User: An isoleucine on one strand of the target lies against a helix of a 90-residue minibinder. The target is the large ribosomal subunit protein eL33, from TACK group archaea.

Target: MSITVLKGSTGIIINYRRAKHDQKTNEILIKFPGINSEKTAAKLIGKKIIWESPKGKRIKGKIVATHGKKGTLRARMEKGIPGEAIGGQVILY

Starting binder: SEEEDLELMERFIRILRRVVRKMPETARRRVREMIRERGEELSPEEVAEEAREIVEMTRRQYMEVIEELEEEFMRELEERRRRRRRREQQ

Co-folded model of the target and the binder:
């Protein structure tokens, strides 16, 4: 059985996109379990995501591009994501 | 330094724990959705089989995520060691 990526699906925050001298904490890399190709991942570009902190703080964002060939995605969030969010989830809505 | 490598390892382990904690929740939600959508169309035996398949698929998918996290960790560790080697050559 294939898992279809639909509203309510979760992605895992893998890391910030890149921070050598300027840490851009609002750009993150996301892996949706089950999406393993660039072609499939590209179907999610433009979709909206949300991250919720343990205390209920919500930060919205959007998937903006693919990253690499293994299905990882780049997202731009409306606000910076704290470090404890890495390994956490974003939800498609 | 060795201390820097240990700090990176501790961060990686914390991230890994966050991911693993969510896997059962994802599996349960998927099974519940399958039952809601198709439960009346399927025999009890078919429901049980599909639930097992969903749980196993979820586990495999999370392992793929964990592998990517490991790759990120190894990449960062190697970059730190490369920088240390260059400092020692100056």
């Amino acid at each position: 059985m294939s898992i279809t990526v639909l509203k309510g699906s979760t992605g895992i925050i893998i890391n910030y996109r890149r921070a050598k001298h300027d840490q851009k904490t609002n750009e993150i890399l996301i892996k949706f379990p089950g999406i393993n190709s660039e072609k499939t991942a590209a179907k999610l570009i433009g979709k909206k995501i949300i991250w919720e902190s343990p205390k209920g703080k919500r930060i919205k964002g959007k998937i903006v591009a693919t990253h690499g060939k293994k299905g990882t995605l780049r997202a731009r969030m409306e606000k910076g994501i704290p470090g404890e969010a890495i390994g956490g989830q974003v939800i498609l809505y | 330094s060795e201390e820097e490598d240990l700090e990176l390892m501790e961060r990686f382990i914390r991230i890994l724990r966050r991911v693993v904690r969510k896997m059962p929740e994802t599996a349960r939600r998927r099974v519940r959705e399958m039952i809601r959508e198709r439960g009346e169309e399927l025999s009890p035996e078919e429901v049980a089989e599909e639930a097992r398949e969903i749980v196993e698929m979820t586990r495999r998918q999370y392992m793929e995520v964990i592998e990517e996290l490991e790759e990120e960790f190894m990449r960062e560790l190697e970059e730190r060691r490369r920088r240390r080697r260059r400092r020692e050559q100056q």

How does the binder sit?

Reply: Its second helix crosses that residue, target Ile14, and reaches target Pro33 and Asn36. Its first helix lies along target Ile86 to Gln89. All structures and binding effects here are computed rather than measured, and may be mistaken.

User: Binder Glu72 rests against target Ile14. What is your best estimate of how E72F affects binding?

Reply: It weakens it greatly, by this estimate. No reliable bound arrangement emerges, perhaps because a rigid ring fits poorly where a flexible, polar side chain sat.

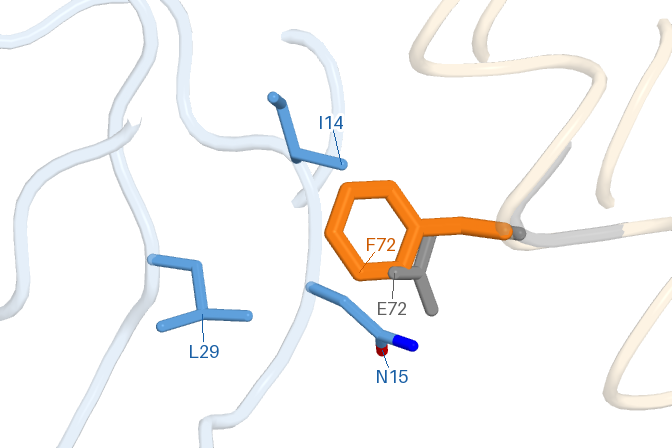
E72F near target Ile14, Asn15 and Leu29, with the old side chain gray, the new one orange and target residues blue. Each close-up shows one of several predicted models, with close polar atoms joined by dashes; the description keeps to bonds found in a majority of the models.

User: Binder Met9, on the first helix, has no lasting target contact. Would dropping M9A from the panel mean missing a better binder?

Reply: No, it is predicted to bind about the same. Alanine also stays clear, and binder Met57 loses its touch on target Met1 at no evident cost.

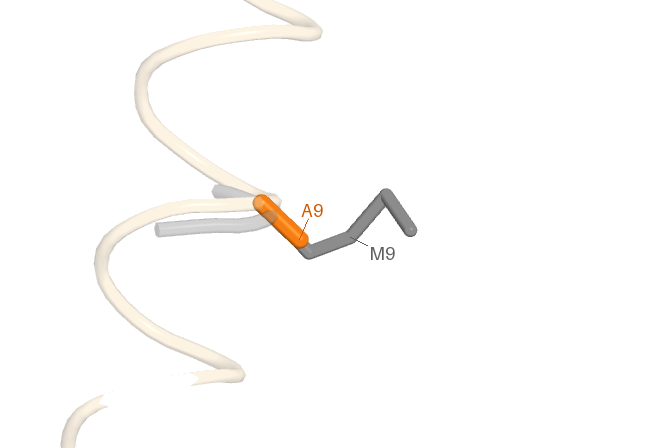
M9A, with no target residue near enough to draw.

User: Binder Arg11 only grazes target Asn15 and Ile86. Characterise the effect of R11M.

Reply: Very unfavourable: predicted binding suffers, and the binder has no dependable placement. Such faint contacts don't explain this, though the lost charge may matter.

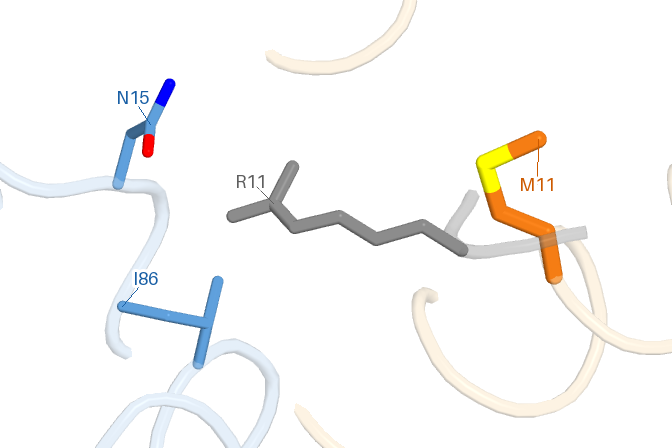
R11M laid onto the earlier design's pose, near target Asn15 and Ile86.

User: Binder Glu64 hydrogen-bonds to target Asn36. Statement: E64D would impair recognition. True?

Reply: Not true; predicted recognition improves. Aspartate keeps the bond, and binder Glu72 gains contact with target Asn15. A shorter acid may hold the same partner with less flexibility to lose. This variant becomes the parent sequence.

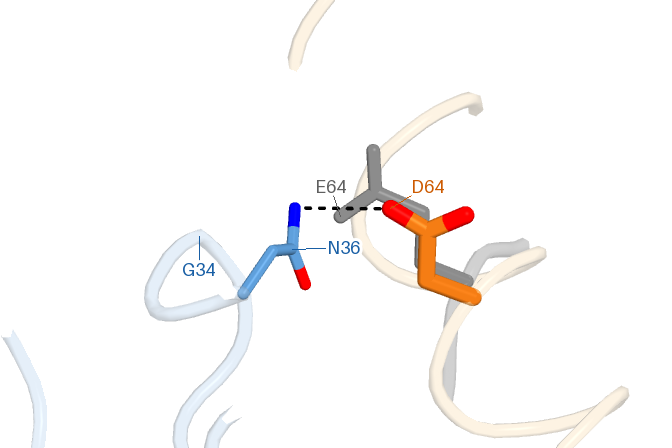
E64D beside target Gly34 and Asn36.

User: Binder Glu68 now touches target Ile14 and hydrogen-bonds to target Thr72. Does E68K compromise recognition?

Reply: Yes, in the prediction. Lysine lies against target Ile14, Lys31 and Thr72 but loses the hydrogen bond, and its positive charge probably sits badly beside Lys31.

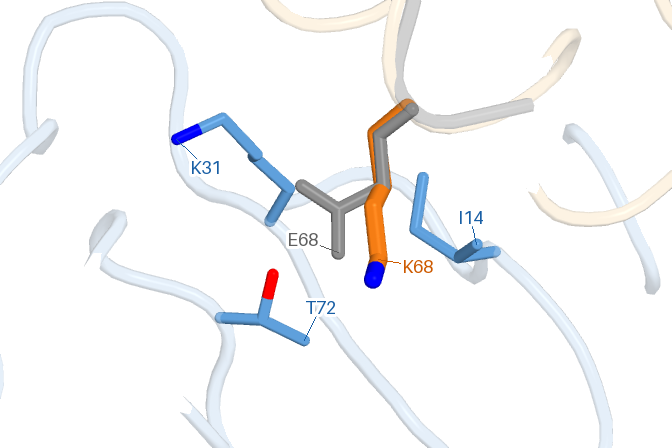
E68K among target Ile14, Lys31 and Thr72.

User: Binder Lys22 leans on target Gln89. Does K22S weaken or strengthen binding?

Reply: It is predicted to strengthen it. Serine hydrogen-bonds to Gln89, binder Arg11 bonds to target Asn15, and binder Val19 and Tyr62 reach target Ile12. The smaller side chain may let the helices settle closer. The parent sequence now includes K22S.

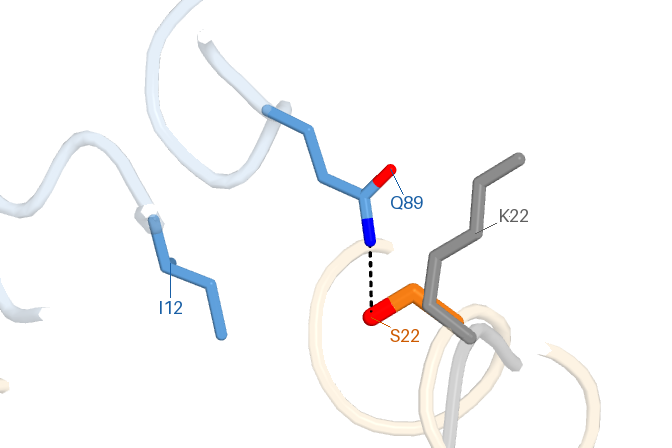
K22S near target Ile12 and Gln89.

User: Binder Glu68 still meets target Ile14 and bonds to target Thr72. How would you estimate E68M?

Reply: Much weaker, by this estimate. Methionine touches target Ile14 and Lys31 without the hydrogen bond. Since neutral and positive replacements both lose ground, the acidic group itself seems important.

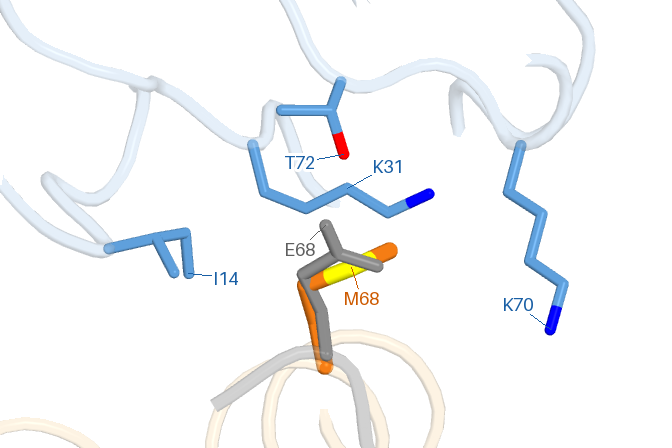
E68M with target Ile14, Lys31, Lys70 and Thr72.

User: Binder Arg18 hydrogen-bonds to the backbone of target Glu84 and Ile86, and touches Glu84 and Gly87. If I skip R18Q, do I miss a better binder?

Reply: No, expected binding is about the same. Glutamine gives up those bonds and rests on target Gly87 and Gly88, so the bonds appear dispensable. The parent sequence keeps arginine.

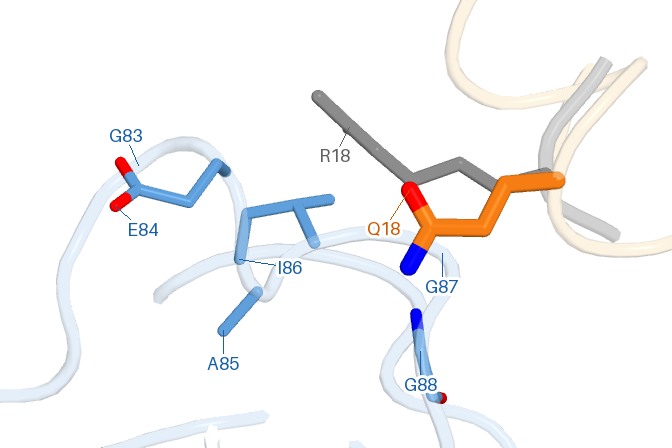
R18Q along target Gly83 to Gly88.

User: Binder Arg29 hydrogen-bonds to target Thr10. How would you characterise R29M?

Reply: Neutral: modelled binding is essentially unaltered. Methionine makes no persistent contact, suggesting this peripheral bond adds little. It is not carried forward.

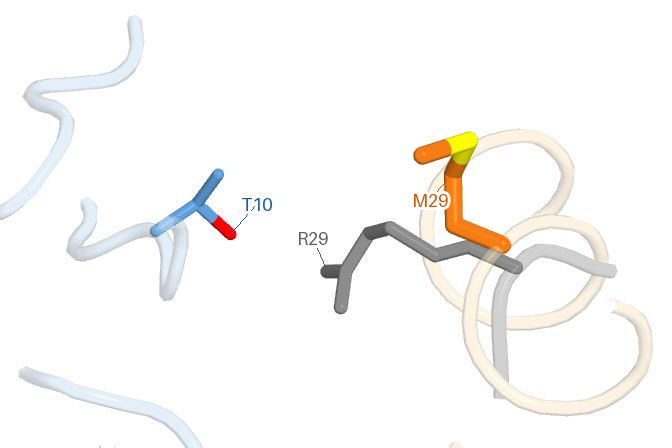
R29M near target Thr10.

User: Binder Pro44 has no regular target contact, Asp64 bonds to target Asn36, and Glu68 engages target Ile14 and Thr72. Is it true that P44A/D64E/E68M would impair recognition?

Reply: True, predicted recognition is severely impaired. Ala44 stays clear and Glu64 keeps its bond, while Met68 meets target Ile14 and Lys31 but loses Thr72. E68M alone causes a large decline, so it could account for this one.

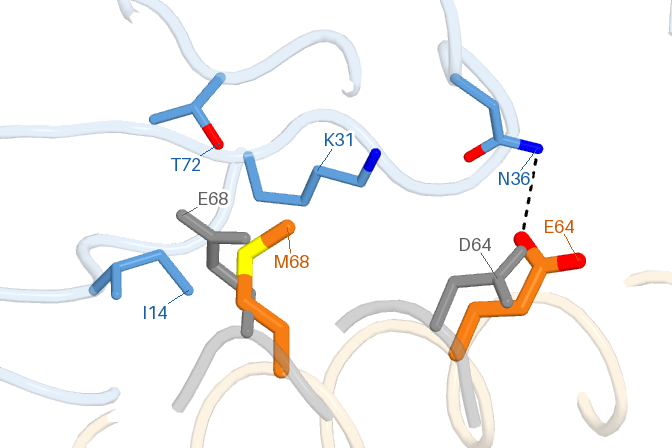
E68M and D64E with target Ile14, Lys31, Asn36 and Thr72.

User: Binder Glu72 touches target Ile14 and now hydrogen-bonds to target Asn15; binder Arg59 and Met74 have no stable target partners. Does R59M/E72I/M74L compromise recognition?

Reply: Yes, as modelled. Only Ile72 of the three meets the target, still at Ile14. Target Asn15 loses its bonds from binder positions 72 and 11, which may outweigh a salt bridge gained between binder Glu68 and target Lys31. No single substitution can be blamed.

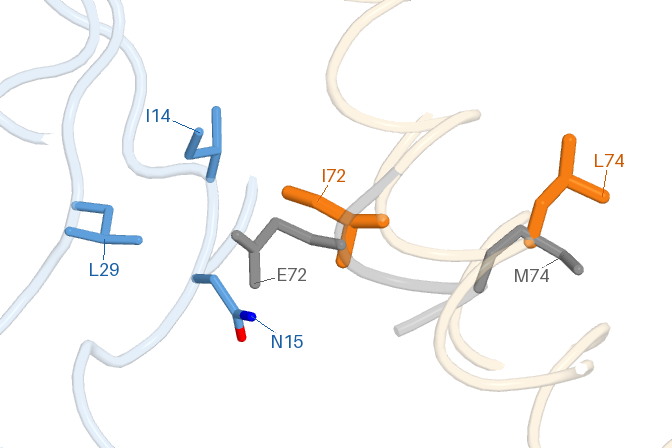
E72I and M74L with target Ile14, Asn15 and Leu29.

User: Binder Leu69 sits against target Ile14. Is binding weaker or stronger with L69T?

Reply: Far weaker, the prediction says. Threonine still touches Ile14, while elsewhere binder Ile15 replaces Val19 against target Gly87 and binder Glu72 reaches target Leu29. A small, polar, branched residue probably covers Ile14 less well and suits a helix less than leucine.

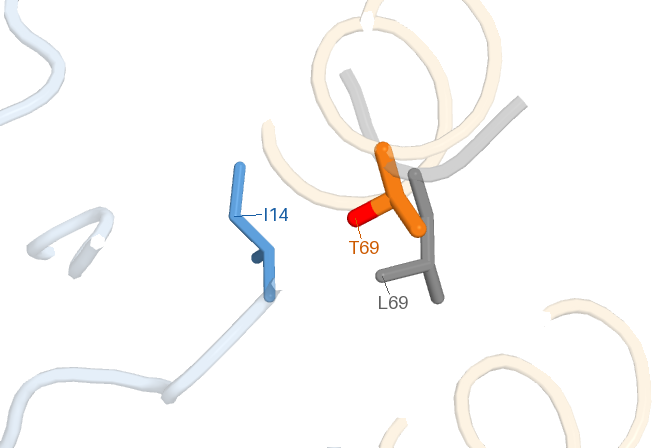
L69T against target Ile14.

User: Binder Glu10 and Val20 make no sustained target contact, and Asp64 bonds to target Asn36. What is your estimate for E10R/V20I/D64E?

Reply: Binding weakens, by this estimate. Arg10 and Ile20 stay off the target, and Glu64 retains the bond. Undoing the earlier gain at position 64 is a plausible cause, though the other two may contribute.

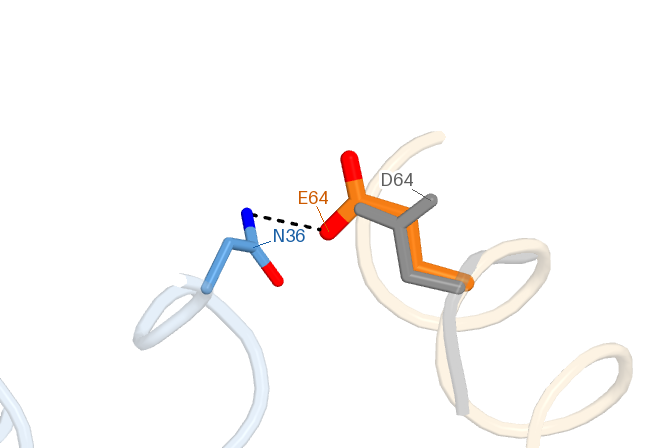
D64E beside target Asn36.

User: Binder Ile15 contacts target Ile86. I'm tempted to drop I15Q. Would I be passing over a better binder?

Reply: No, its computed binding is similar. Glutamine still contacts Ile86. Binder Val19 and Arg30 gain bonds to the target backbone and binder Glu68 pairs with target Lys31, while binder Arg11 loses target Asn15 and Val19 loses target Ile12. These shifts may cancel, and the parent sequence stands.

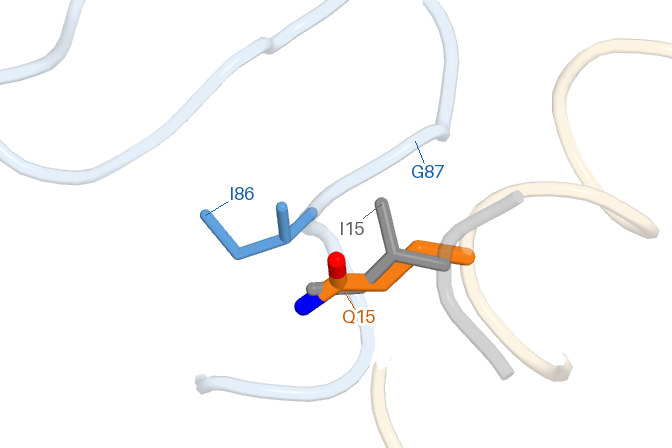
I15Q near target Ile86 and Gly87.

User: Binder Met9, Pro24 and Met57 have no consistent target contact in the parent sequence. Characterise M9A/P24V/M57L.

Reply: Favourable: predicted binding improves. None of the new residues engages the target either. Binder Asp64 nestles against target Asn36, and binder Glu68 adds a salt bridge to target Lys31 and packing against Thr72, although the Arg11 bond and Val19's contact with target Ile12 go. The benefit is presumably indirect, perhaps through the binder's fold. M9A alone was neutral earlier, and the others are not tested separately. All three join the parent sequence.

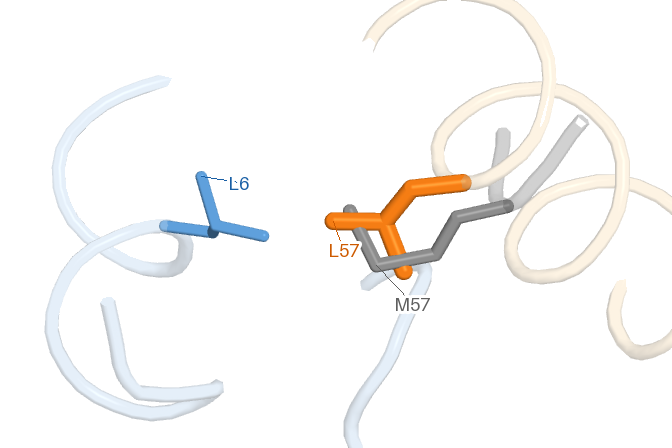
M57L near target Leu6.

User: Binder Glu68 now touches target Ile14, bonds to Thr72 and pairs with Lys31. Statement: E68M would impair recognition in this parent sequence. True?

Reply: True, according to the prediction. Methionine touches all three but forms neither polar interaction, so filling the space seems insufficient.

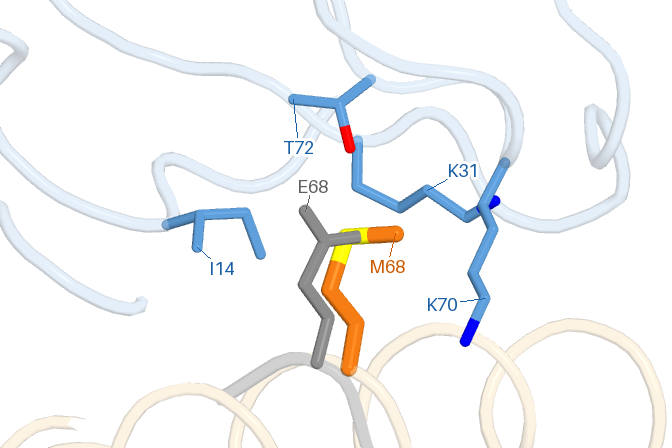
E68M amid target Ile14, Lys31, Lys70 and Thr72.

User: Binder Ser22 bonds to target Gln89, binder Gln61 covers target Pro33 and Gly34, and binder Val65 meets target Ile12, Lys31 and Pro33. Does S22N/Q61K/V65I compromise recognition?

Reply: Yes, predicted recognition falls sharply. Asn22 leaves Gln89 for target Ile12 and the Gly87 backbone, while Lys61 and Ile65 keep the same partners. Binder Glu76 gains a salt bridge to target Arg18, but binder Glu68 stops packing against target Thr72. Three larger side chains may crowd the interface, though their effects cannot be separated.

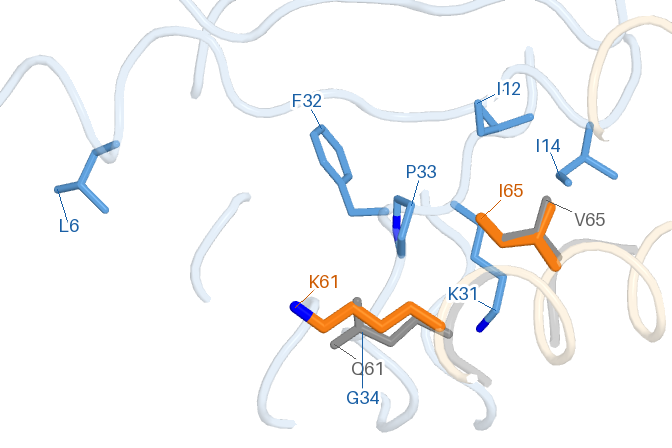
V65I and Q61K near target Ile12, Lys31, Pro33 and Gly34.

User: Binder Ile15 touches target Ile86, binder Arg18 bonds to the backbone of target Glu84 and Ile86, and binder Val19 touches target Gly87. Does I15Y/R18Y/V19P weaken or strengthen binding?

Reply: It is expected to weaken it greatly. Tyr15 and Pro19 keep their partners, while Tyr18 lies on target Gly87 and Gly88 without the backbone bonds. Binder Ser22 loses target Gln89, and binder Glu68 loses packing with target Thr72. Proline may distort the helix, but the two bulky rings could also be responsible.

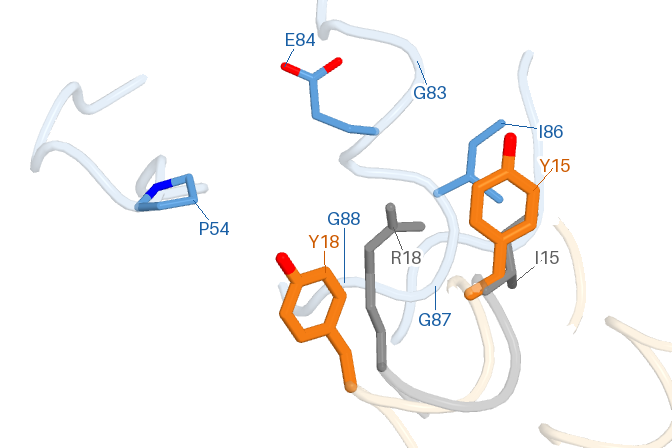
R18Y and I15Y near target Glu84, Ile86, Gly87 and Gly88.

User: Which design comes out best overall?

Reply: The one carrying M9A/K22S/P24V/M57L/E64D. It is predicted to bind far better than the start, with a confidently modelled interface.

Final binder: SEEEDLELAERFIRILRRVVRSMVETARRRVREMIRERGEELSPEEVAEEAREIVELTRRQYMDVIEELEEEFMRELEERRRRRRRREQQ

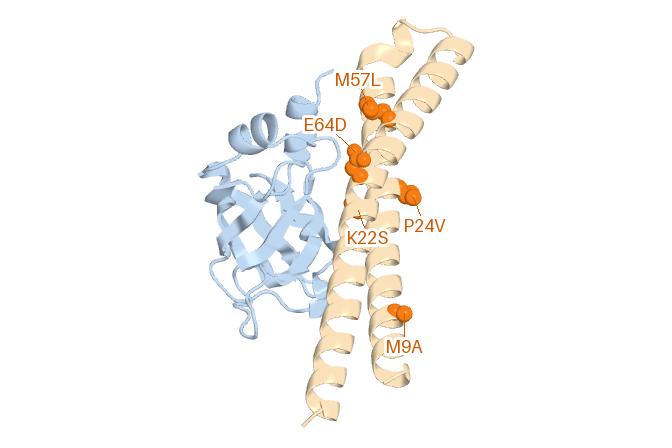
The final complex, with the target pale blue, the binder pale orange and side chains that differ from the start as orange spheres.

User: What does this target want from a binder?

Reply: The predictions favour a nonpolar centre bordered by well-placed polar groups. On the second helix, binder Leu69 covers target Ile14, while binder Tyr62 and Val65 cover target Ile12 and Pro33. Around them, the binder does best with glutamate at 68 for target Lys31 and Thr72, glutamate at 72 for target Ile14 and Asn15, and the shorter aspartate at 64 for target Asn36.

On the first helix, they favour a small hydrogen-bonding serine at 22 for target Gln89, and keeping Arg11 despite its sparse contacts. Binder positions 15 and 18 each tolerate glutamine, and 29 tolerates methionine.

They argue against methionine or lysine at binder position 68, threonine at 69, phenylalanine at 72 and methionine at 11. Extra bulk at the interface and proline within the first helix's contact stretch also look risky, though that evidence comes from combined substitutions.